The surface covered by this nanobody, on a bacterial YlxR domain-containing protein, ran from the strands near the N-terminus, across a short helix and a loop, to the end of the last helix and the C-terminal tail. It mixed exposed prolines and alanines with charged side chains and accessible backbone.

Target sequence: MKPNYRRCISCRKVAPKQAFWRIVRVYPSQEVQLDHGMGRSAYLCPEKSCLDNATKKNRLGRTLKASVPPTIYQSLWERLEELPP

Starting nanobody: EVQLLESGGGEVQPGGSLRLSCAASGFTFEFYNMSWYRQAPGKQREWVSTIFFVGTTRYAESVKGRFTISRDNAKNTLYLQMSSLRAEDTAVYYCAASLSYISFNRASIEELYDYWGQGTLVTVKP

Structure prediction before any mutation:
């Protein structure tokens, strides 16, 4: 895989990492958060089908090796409803 | 060098149709989210529609049901099919490209988009 490319945990599509949502388990606190931080990361297409698949299959929890708070999923669902300014 | 070149604008009667194209070069088109914006005289630039790199589409309420955004990644081209055109649709239409998908709720238009076209004029006659 090319440098700076990542794969969606749901549909397996490969693209530059900036094209995905990033969910990270931050070192050293081990908290799960969106976008920022150093730590184990999961990448997800910003699409309803990919988010739904990740939710149903616990793909974030499995990839991050952590429990993912419901607020993370709530935030991602909210992003899907946002419109450009 | 990156280029976005809009075409297909022109004059049309109310109720008419036009198809806009945006030809892209100088970047890997298939990874970019692509948007149409428009700017009427004396007004701020207004979001019209977006097609994300994954294929999902979104529309401003004012154009929903009348406009269809699409893309052809093999041709590096973005399209906007406009139907049931009205006088208030008169504007210069711009295409724009963004690689990053970041929350829209706090980003300025300048922060969201990496590239902009120069625009194509659509005039709906009175």
């Amino acid at each position: 895989m090319k440098p700076n490319y990542r794969r969606c945990i749901s549909c397996r599509k490969v693209a530059p990492k900036q094209a995905f949502w990033r969910i990270v388990r931050v070192y050293p606190s081990q908290e799960v958060q969106l976008d920022h931080g150093m730590g184990r990361s999961a990448y997800l297409c910003p699409e309803k089908s990919c988010l739904d698949n990740a939710t149903k299959k616990n793909r974030l929890g499995r990839t991050l090796k952590a429990s993912v708070p419901p607020t993370i999923y709530q935030s991602l669902w909210e992003r899907l409803e946002e419109l450009p300014p | 060098e990156v280029q976005l070149l809009e075409s297909g604008g022109g004059e049309v009667q109310p109720g008419g149709s036009l198809r806009l194209s945006c030809a892209a070069s100088g970047f890997t088109f298939e990874f970019y989210n692509m948007s149409w914006y428009r700017q009427a005289p004396g007004k701020q630039r207004e979001w019209v529609s977006t097609i994300f790199f994954v294929g999902t589409t979104r529309y401003a309420e004012s154009v929903k049901g009348r406009f269809t955004i699409s893309r052809d990644n093999a041709k590096n081209t973005l399209y906007l099919q406009m139907s049931s055109l009205r006088a208030e649709d008169t504007a210069v239409y711009y295409c724009a490209a963004s690689l990053s998908y970041i929350s829209f709720n706090r980003a300025s238009i300048e922060e969201l988009y990496d590239y902009w076209g120069q625009g194509t004029l659509v005039t709906v006659k009175p």

Every structure and outcome here reflects how a prediction model saw the interface, and none was measured in a lab. Numbering is sequential along each chain, with no antibody scheme applied.

At the start, binder Phe31, Phe53 and Leu99 lay around target Pro16 and its neighbours, while binder Tyr101 reached target Trp21 and Pro46. Binder Tyr37, Trp47, Arg58 and much of CDR3 met the target's tail. Each mutant was built on the baseline, meaning the best design up to that point, and compared with it.

## Mutant 1: T28D and T56S

Thr28 in CDR1 had no steady contact with the target, and Thr56 in CDR2 only grazed target Glu47. As far as predicted binding went, the pair was beneficial, and it became the baseline. Asp28 brushed target Tyr5, while Ser56 hydrogen-bonded to Glu47. That bond seemed the likelier source of the gain, although neither mutation was tested alone.

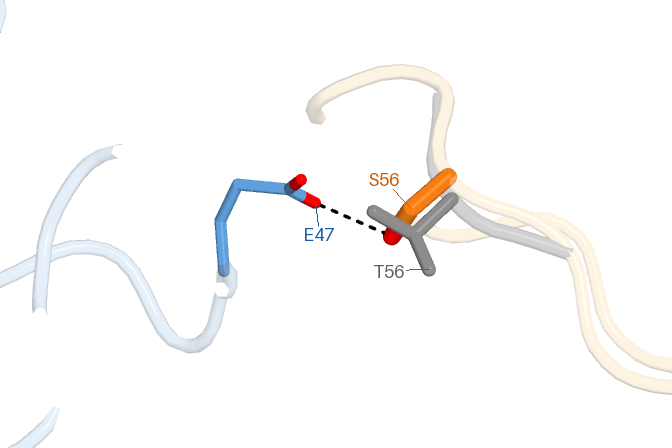
T56S beside target Glu47, with the old side chain in gray, the new one in orange and the target in blue. Dashes in these pictures mark polar contacts in a single prediction; the text follows the consensus of the predictions, so the two can differ.

## Mutant 2: F53L and S56N

Phe53 in CDR2 rested against target Lys13, Ala15, Ala19 and Phe20, and Ser56 bonded to target Glu47. From what the model said, these mutations likely diminished binding severely. No reliable bound arrangement emerged. Leucine may have covered too little of the patch under the ring, or asparagine may have fitted poorly beside Glu47.

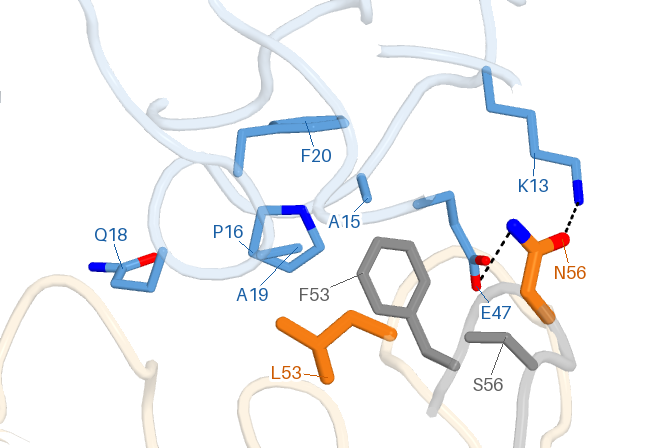
F53L and S56N with target Lys13, Ala15, Ala19, Phe20 and Glu47.

## Mutant 3: L99E and S100K

In CDR3, Leu99 lay against target Pro16 and Gln18, and Ser100 just reached Gln18. Relative to the baseline, the pair was predicted to be highly detrimental. The model could not place the nanobody with confidence. Burying a charge against proline costs hydration and offers little in return, which was one plausible cause.

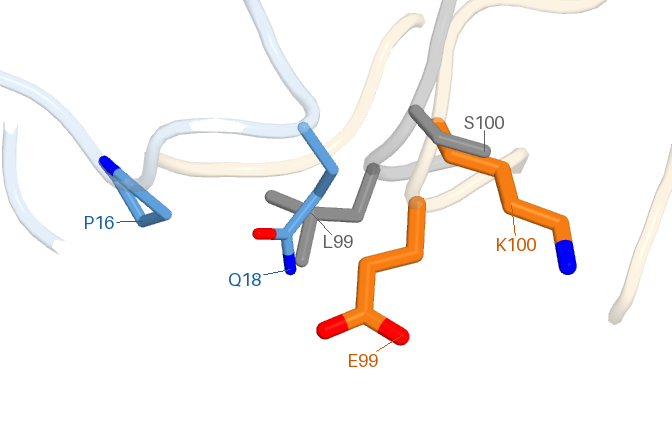
L99E and S100K near target Pro16 and Gln18.

## Mutant 4: D28G and S100L

Both old residues were peripheral, with Asp28 skimming target Tyr5 and Ser100 skimming target Gln18. As a variant of the baseline, this was a much weaker predicted binder, and its placement was uncertain. Such light contacts did not explain the drop, though altered loop conformations were a possibility.

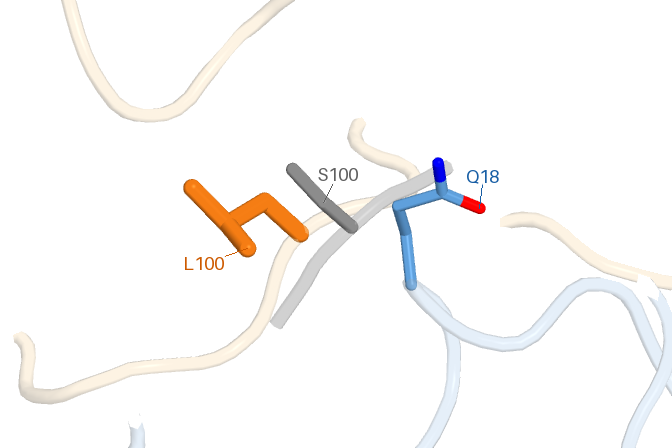
S100L next to target Gln18.

## Mutant 5: S56G and S103D

Ser56 hydrogen-bonded to target Glu47, and Ser103 in CDR3 to target Glu82. For modelled binding, the combination was strongly detrimental.

Gly56 still bonded to Glu47 through its backbone, but Asp103 put a negative charge close to Glu82. Binder Phe104 lost its backbone bond and packing with that glutamate, and binder Tyr101 lost its bond to the backbone of target Arg79. Repulsion between the carboxylates probably displaced this part of CDR3.

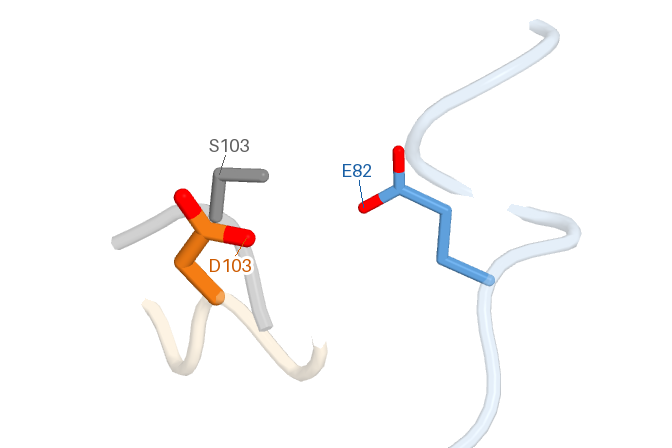
S103D beside target Glu82.

## Mutant 6: F31Y and R58K

Phe31 in CDR1 covered target Tyr5, Ala15 and Pro16. Arg58 in CDR2 bonded to the backbone of target Leu80 and Glu82 and also leaned on Leu80. According to the model, the pair likely enhanced binding, so both mutations were carried forward.

Tyr31 covered the same patch, Lys58 kept the backbone bonds without the Leu80 packing, and binder Ser103 gained contact with target Arg79. Both substitutions preserved the basic chemistry of their sites, and the small contact changes did not clearly explain the gain.

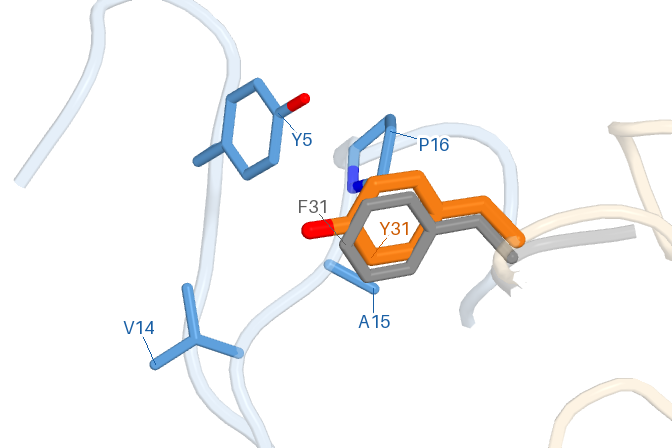
F31Y against target Tyr5, Val14, Ala15 and Pro16.

## Mutant 7: Y31M and L99Y

Tyr31 sat on target Tyr5, Ala15 and Pro16, and Leu99 on target Pro16 and Gln18. Against the new baseline, the mutations were expected to be very harmful to binding. No dependable complex was obtained. Changing the shape of both side chains may have spoiled their shared fit around Pro16.

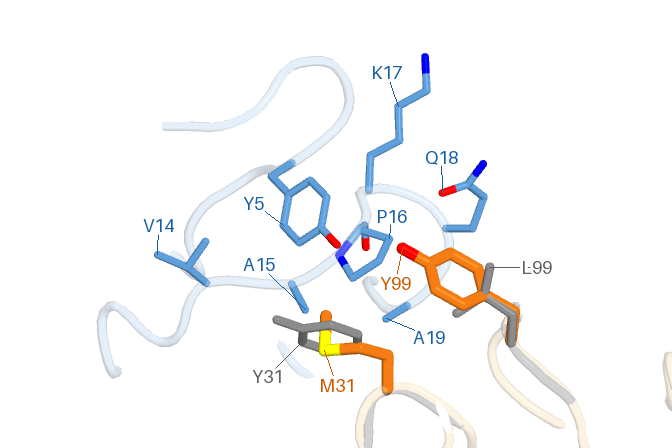
Y31M and L99Y laid onto the baseline pose, near target Tyr5, Ala15, Pro16 and Gln18.

## Mutant 8: Y31N and N105Y

Tyr31 spanned target Tyr5, Ala15 and Pro16, while Asn105 in CDR3 touched target Glu82 and bonded to it through both backbone and side chain. This variant was a far weaker binder in the prediction.

Asn31 reached only Pro16, and Tyr105 touched Glu82 without bonding to it. Binder Phe53 picked up target Phe20, but binder Ser103 left target Arg79. Reduced nonpolar coverage and lost hydrogen bonds could both have contributed.

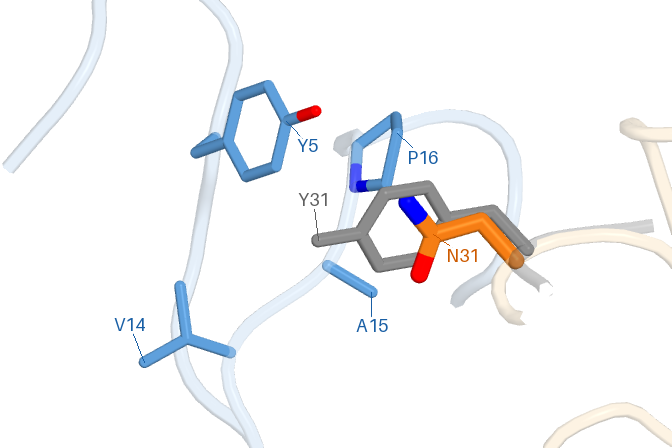
Y31N with target Tyr5, Val14, Ala15 and Pro16.

## Mutant 9: F53L and F104Y

Phe53 contacted target Lys13 and Ala19. Phe104 lay along the target's tail from Glu82 to Pro85, with a backbone bond to Glu82. Where computed binding was concerned, the pair was sharply detrimental.

Tyr104 kept those tail contacts, whereas Leu53 retained only Ala19. Binder Ser56 gained packing on target Glu47, but binder Leu99 came off target Pro16, and hydrogen bonds from binder Tyr101 to target Gln18 and from binder Asn105 to target Glu82 disappeared. This suggested F53L as the larger problem, without isolating it.

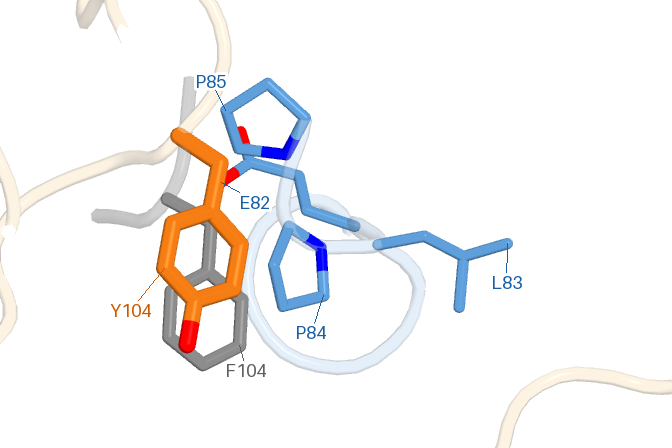
F104Y along target Glu82, Leu83, Pro84 and Pro85.

## Mutant 10: Y31L and S103P

Tyr31 covered target Tyr5, Ala15 and Pro16, while Ser103 touched target Arg79 and bonded to target Glu82. The model indicated that these mutations likely cut binding greatly, and it found no convincing docking. Proline has neither a hydroxyl nor a backbone NH and may have distorted CDR3, while leucine lacked the flat face of the ring it replaced.

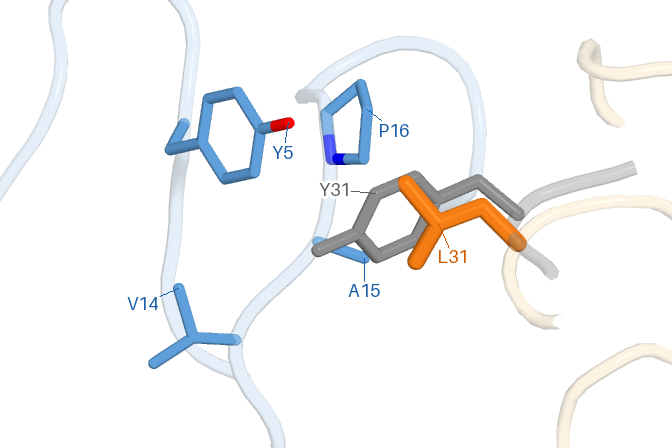
Y31L beside target Tyr5, Val14, Ala15 and Pro16.

## Mutant 11: Y101M and Y113L

Tyr101 packed against target Trp21 and Pro46, bonded to the backbone of target Arg79, and paired backbone to backbone with target Gln18. Tyr113, later in CDR3, made only glancing contact with target Pro84. Compared with the baseline, the pair was predicted to be severely detrimental, leaving the binding mode unresolved. Y101M was the stronger suspect, since methionine supplies neither a ring nor a hydroxyl.

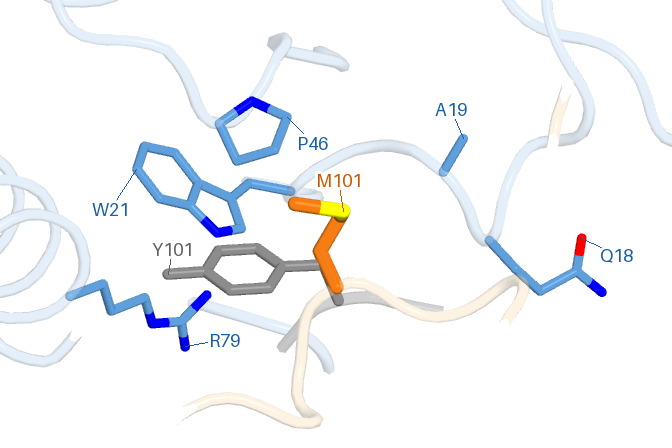
Y101M among target Gln18, Trp21, Pro46 and Arg79.

## Mutant 12: Y31L and F53A

Tyr31 rested on target Tyr5, Ala15 and Pro16, and Phe53 on target Lys13 and Ala19. The mutant was modelled as a much weaker binder than the baseline. It had no trustworthy pose, probably because removing both rings left too little surface against the target's strands.

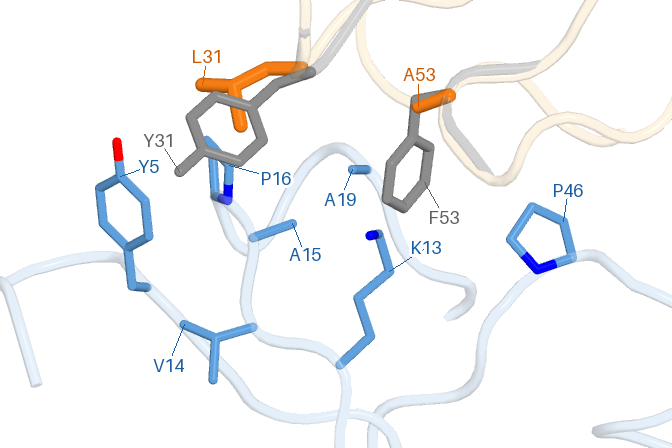
Y31L and F53A overlaid on the baseline pose, with target Tyr5, Lys13, Ala15, Pro16 and Ala19.

## Mutant 13: Y31F and F104D

Tyr31 lay on target Tyr5, Ala15 and Pro16, and Phe104 ran along target Glu82 to Pro85, its backbone bonded to Glu82. As far as predicted binding went, the pair was beneficial, and it became the baseline.

The restored Phe31 held the same patch. Asp104 left the tail to pack against target Arg79 and form a salt bridge with it, while binder Ile102 gained contact with target Pro84. Binder Tyr101 lost its backbone bond to target Gln18, and binder Ser103 lost its Arg79 packing and Glu82 bond.

The charge pair plausibly outweighed those losses, with Ile102 taking over some of the tail packing. In mutant 5, by contrast, an aspartate just one position earlier had faced a like charge.

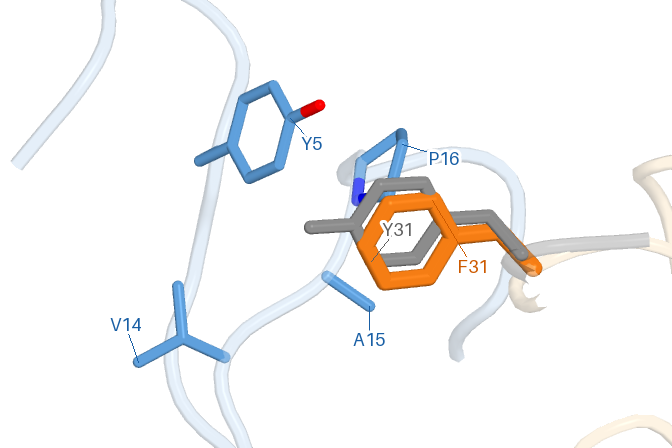
Y31F against target Tyr5, Val14, Ala15 and Pro16.

## Mutant 14: F31S and Y101N

Phe31 covered target Tyr5, Ala15 and Pro16. Tyr101 now packed against target Trp21, Pro46 and Arg79, still bonding to the Arg79 backbone. By the model's account, the mutations likely weakened binding drastically, and no clear complex formed. Small polar side chains presumably could not replace the rings at these largely nonpolar sites.

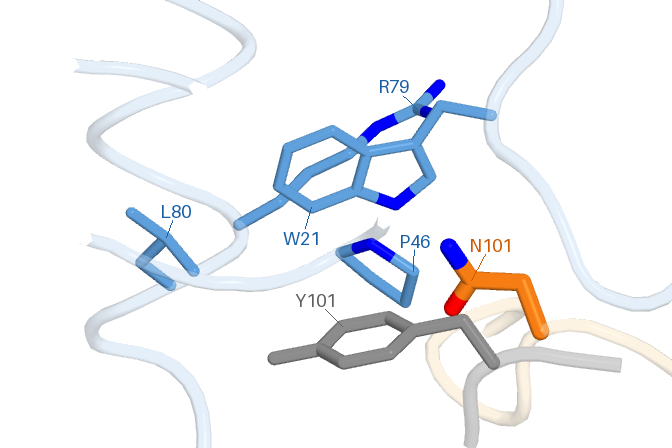
Y101N with target Trp21, Pro46, Arg79 and Leu80.

## Mutant 15: L99Q and L112Y

Leu99 touched target Pro16 and Gln18, and Leu112 in CDR3 touched target Pro85. Relative to the baseline, the pair was expected to be highly detrimental to binding.

Gln99 kept only Gln18, while Tyr112 reached target Pro84 as well as Pro85, and binder Ser103 met target Asp35. However, binder Tyr37 lost its bond to the Pro85 backbone, binder Ile102 left Pro84, and binder Asp104 lost its salt bridge. The larger ring may have shifted the tail while glutamine loosened the hold on Pro16.

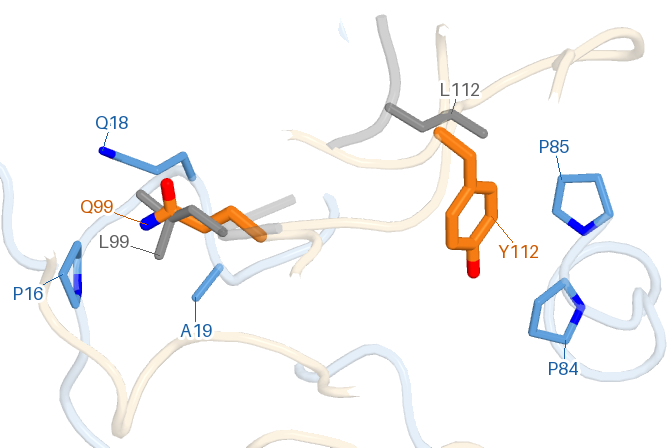
L99Q and L112Y with target Pro16, Gln18, Pro84 and Pro85.

## Mutant 16: Y101K and I109W

Tyr101 sat among target Trp21, Pro46 and Arg79, whereas Ile109 in CDR3 scarcely reached target Pro85. As a variant of the baseline, this was a far poorer predicted binder. Its position on the target was uncertain. Lysine would have traded aromatic packing for a positive charge near Arg79, and tryptophan may have crowded the tail.

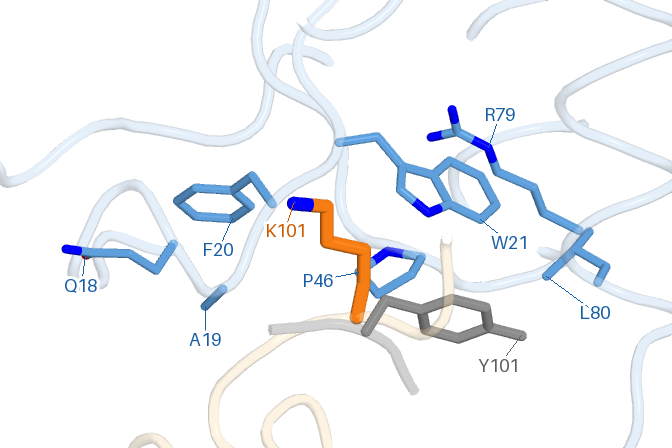
Y101K near target Gln18, Trp21, Pro46 and Arg79.

## Mutant 17: F31L and L99N

Phe31 and Leu99 shared target Pro16, the former also touching target Tyr5 and Ala15 and the latter target Gln18. In terms of modelled binding, the pair was very detrimental. The model settled on no reliable pose, perhaps because both substitutions reduced the nonpolar cover over that proline.

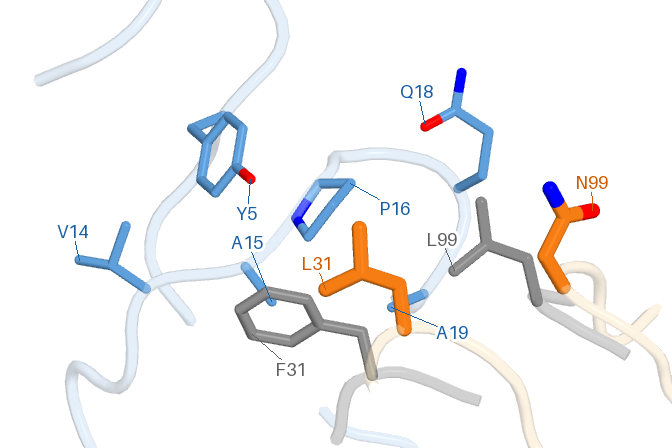
F31L and L99N around target Tyr5, Ala15, Pro16 and Gln18.

## Mutant 18: V54Y and L99Y

Val54 in CDR2 fitted against target Cys45 and Glu47, and Leu99 against target Pro16 and Gln18. From what the model said, these mutations likely reduced binding by a wide margin. The nanobody could not be confidently placed, possibly because tyrosine was too bulky for one or both sites.

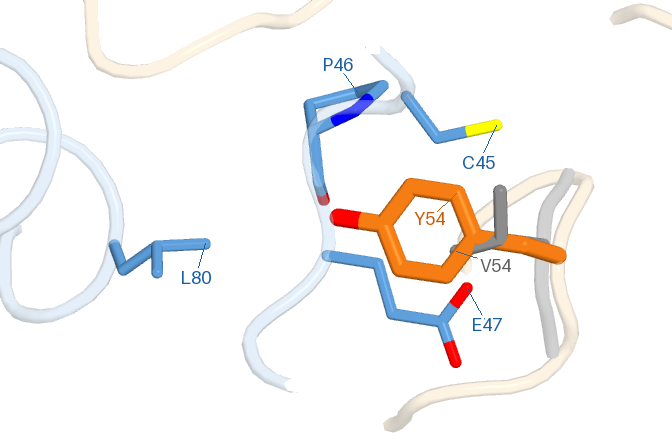
V54Y laid onto the baseline pose, beside target Cys45, Pro46, Glu47 and Leu80.

## Mutant 19: F53V and S103R

Phe53 contacted target Lys13, Ala19 and Pro46, while Ser103 bonded to the backbone of target Arg79 and touched target Glu82. Next to the baseline, the pair was predicted to be strongly detrimental, with no well-defined complex. Valine was probably too short to span the phenylalanine's site, and arginine may have been too large or repelled by Arg79.

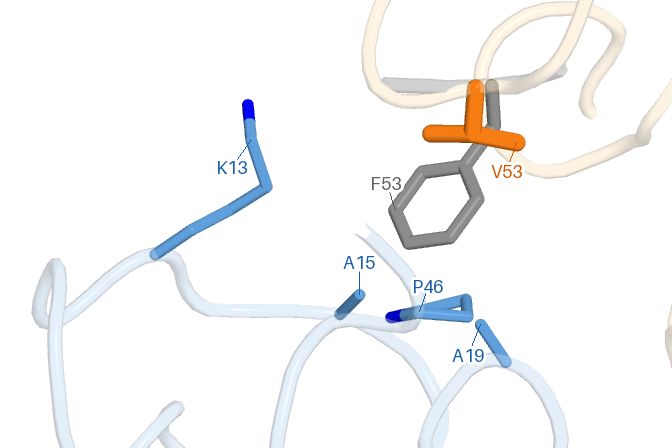
F53V overlaid on the baseline pose, with target Lys13, Ala15, Ala19 and Pro46.

## What the predictions favored

The best design was mutant 13, which differed from the start by T28D, T56S, R58K and F104D. It ranked far above the start in predicted binding, and its interface was modelled with confidence.

Final nanobody: EVQLLESGGGEVQPGGSLRLSCAASGFDFEFYNMSWYRQAPGKQREWVSTIFFVGSTKYAESVKGRFTISRDNAKNTLYLQMSSLRAEDTAVYYCAASLSYISDNRASIEELYDYWGQGTLVTVKP

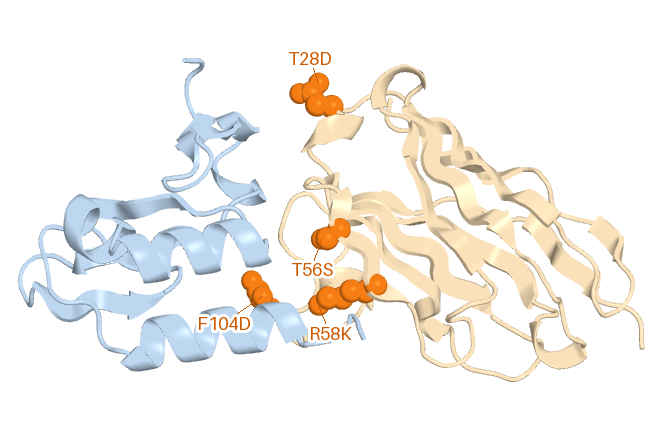
The whole final complex, with the target in pale blue, the binder in pale orange and the side chains that differ from the start as orange spheres.

The predictions favored a nonpolar core built from binder positions 31, 53, 99 and 101. That meant phenylalanine or tyrosine at 31 over target Tyr5, Ala15 and Pro16, and phenylalanine at 53 across target Lys13, Ala19 and Pro46. Leucine at 99 suited target Pro16 and Gln18, while tyrosine at 101 combined packing on target Trp21 and Pro46 with a bond to the backbone of target Arg79. Since mutations came in pairs, these preferences were inferred from recurring patterns.

Around that core, the better designs had compact binder residues, Val54 and Ser56, beside target Glu47, and a basic side chain at 58 to bond with the backbone of target Leu80 and Glu82. The best also combined a small polar Ser103 with an acidic Asp104 facing target Arg79, and held the target's tail with binder Tyr37, Trp47, Ile102 and Leu112.

The model disfavored every mutant that removed the ring at binder position 31, 53 or 101, replaced Leu99 with a polar, charged or aromatic residue, or enlarged Ser100. Aspartate, proline and arginine at 103 also appeared only in much poorer designs. Near the target's tail, the predictions favored placing an acid where it could reach target Arg79 while staying clear of target Glu82.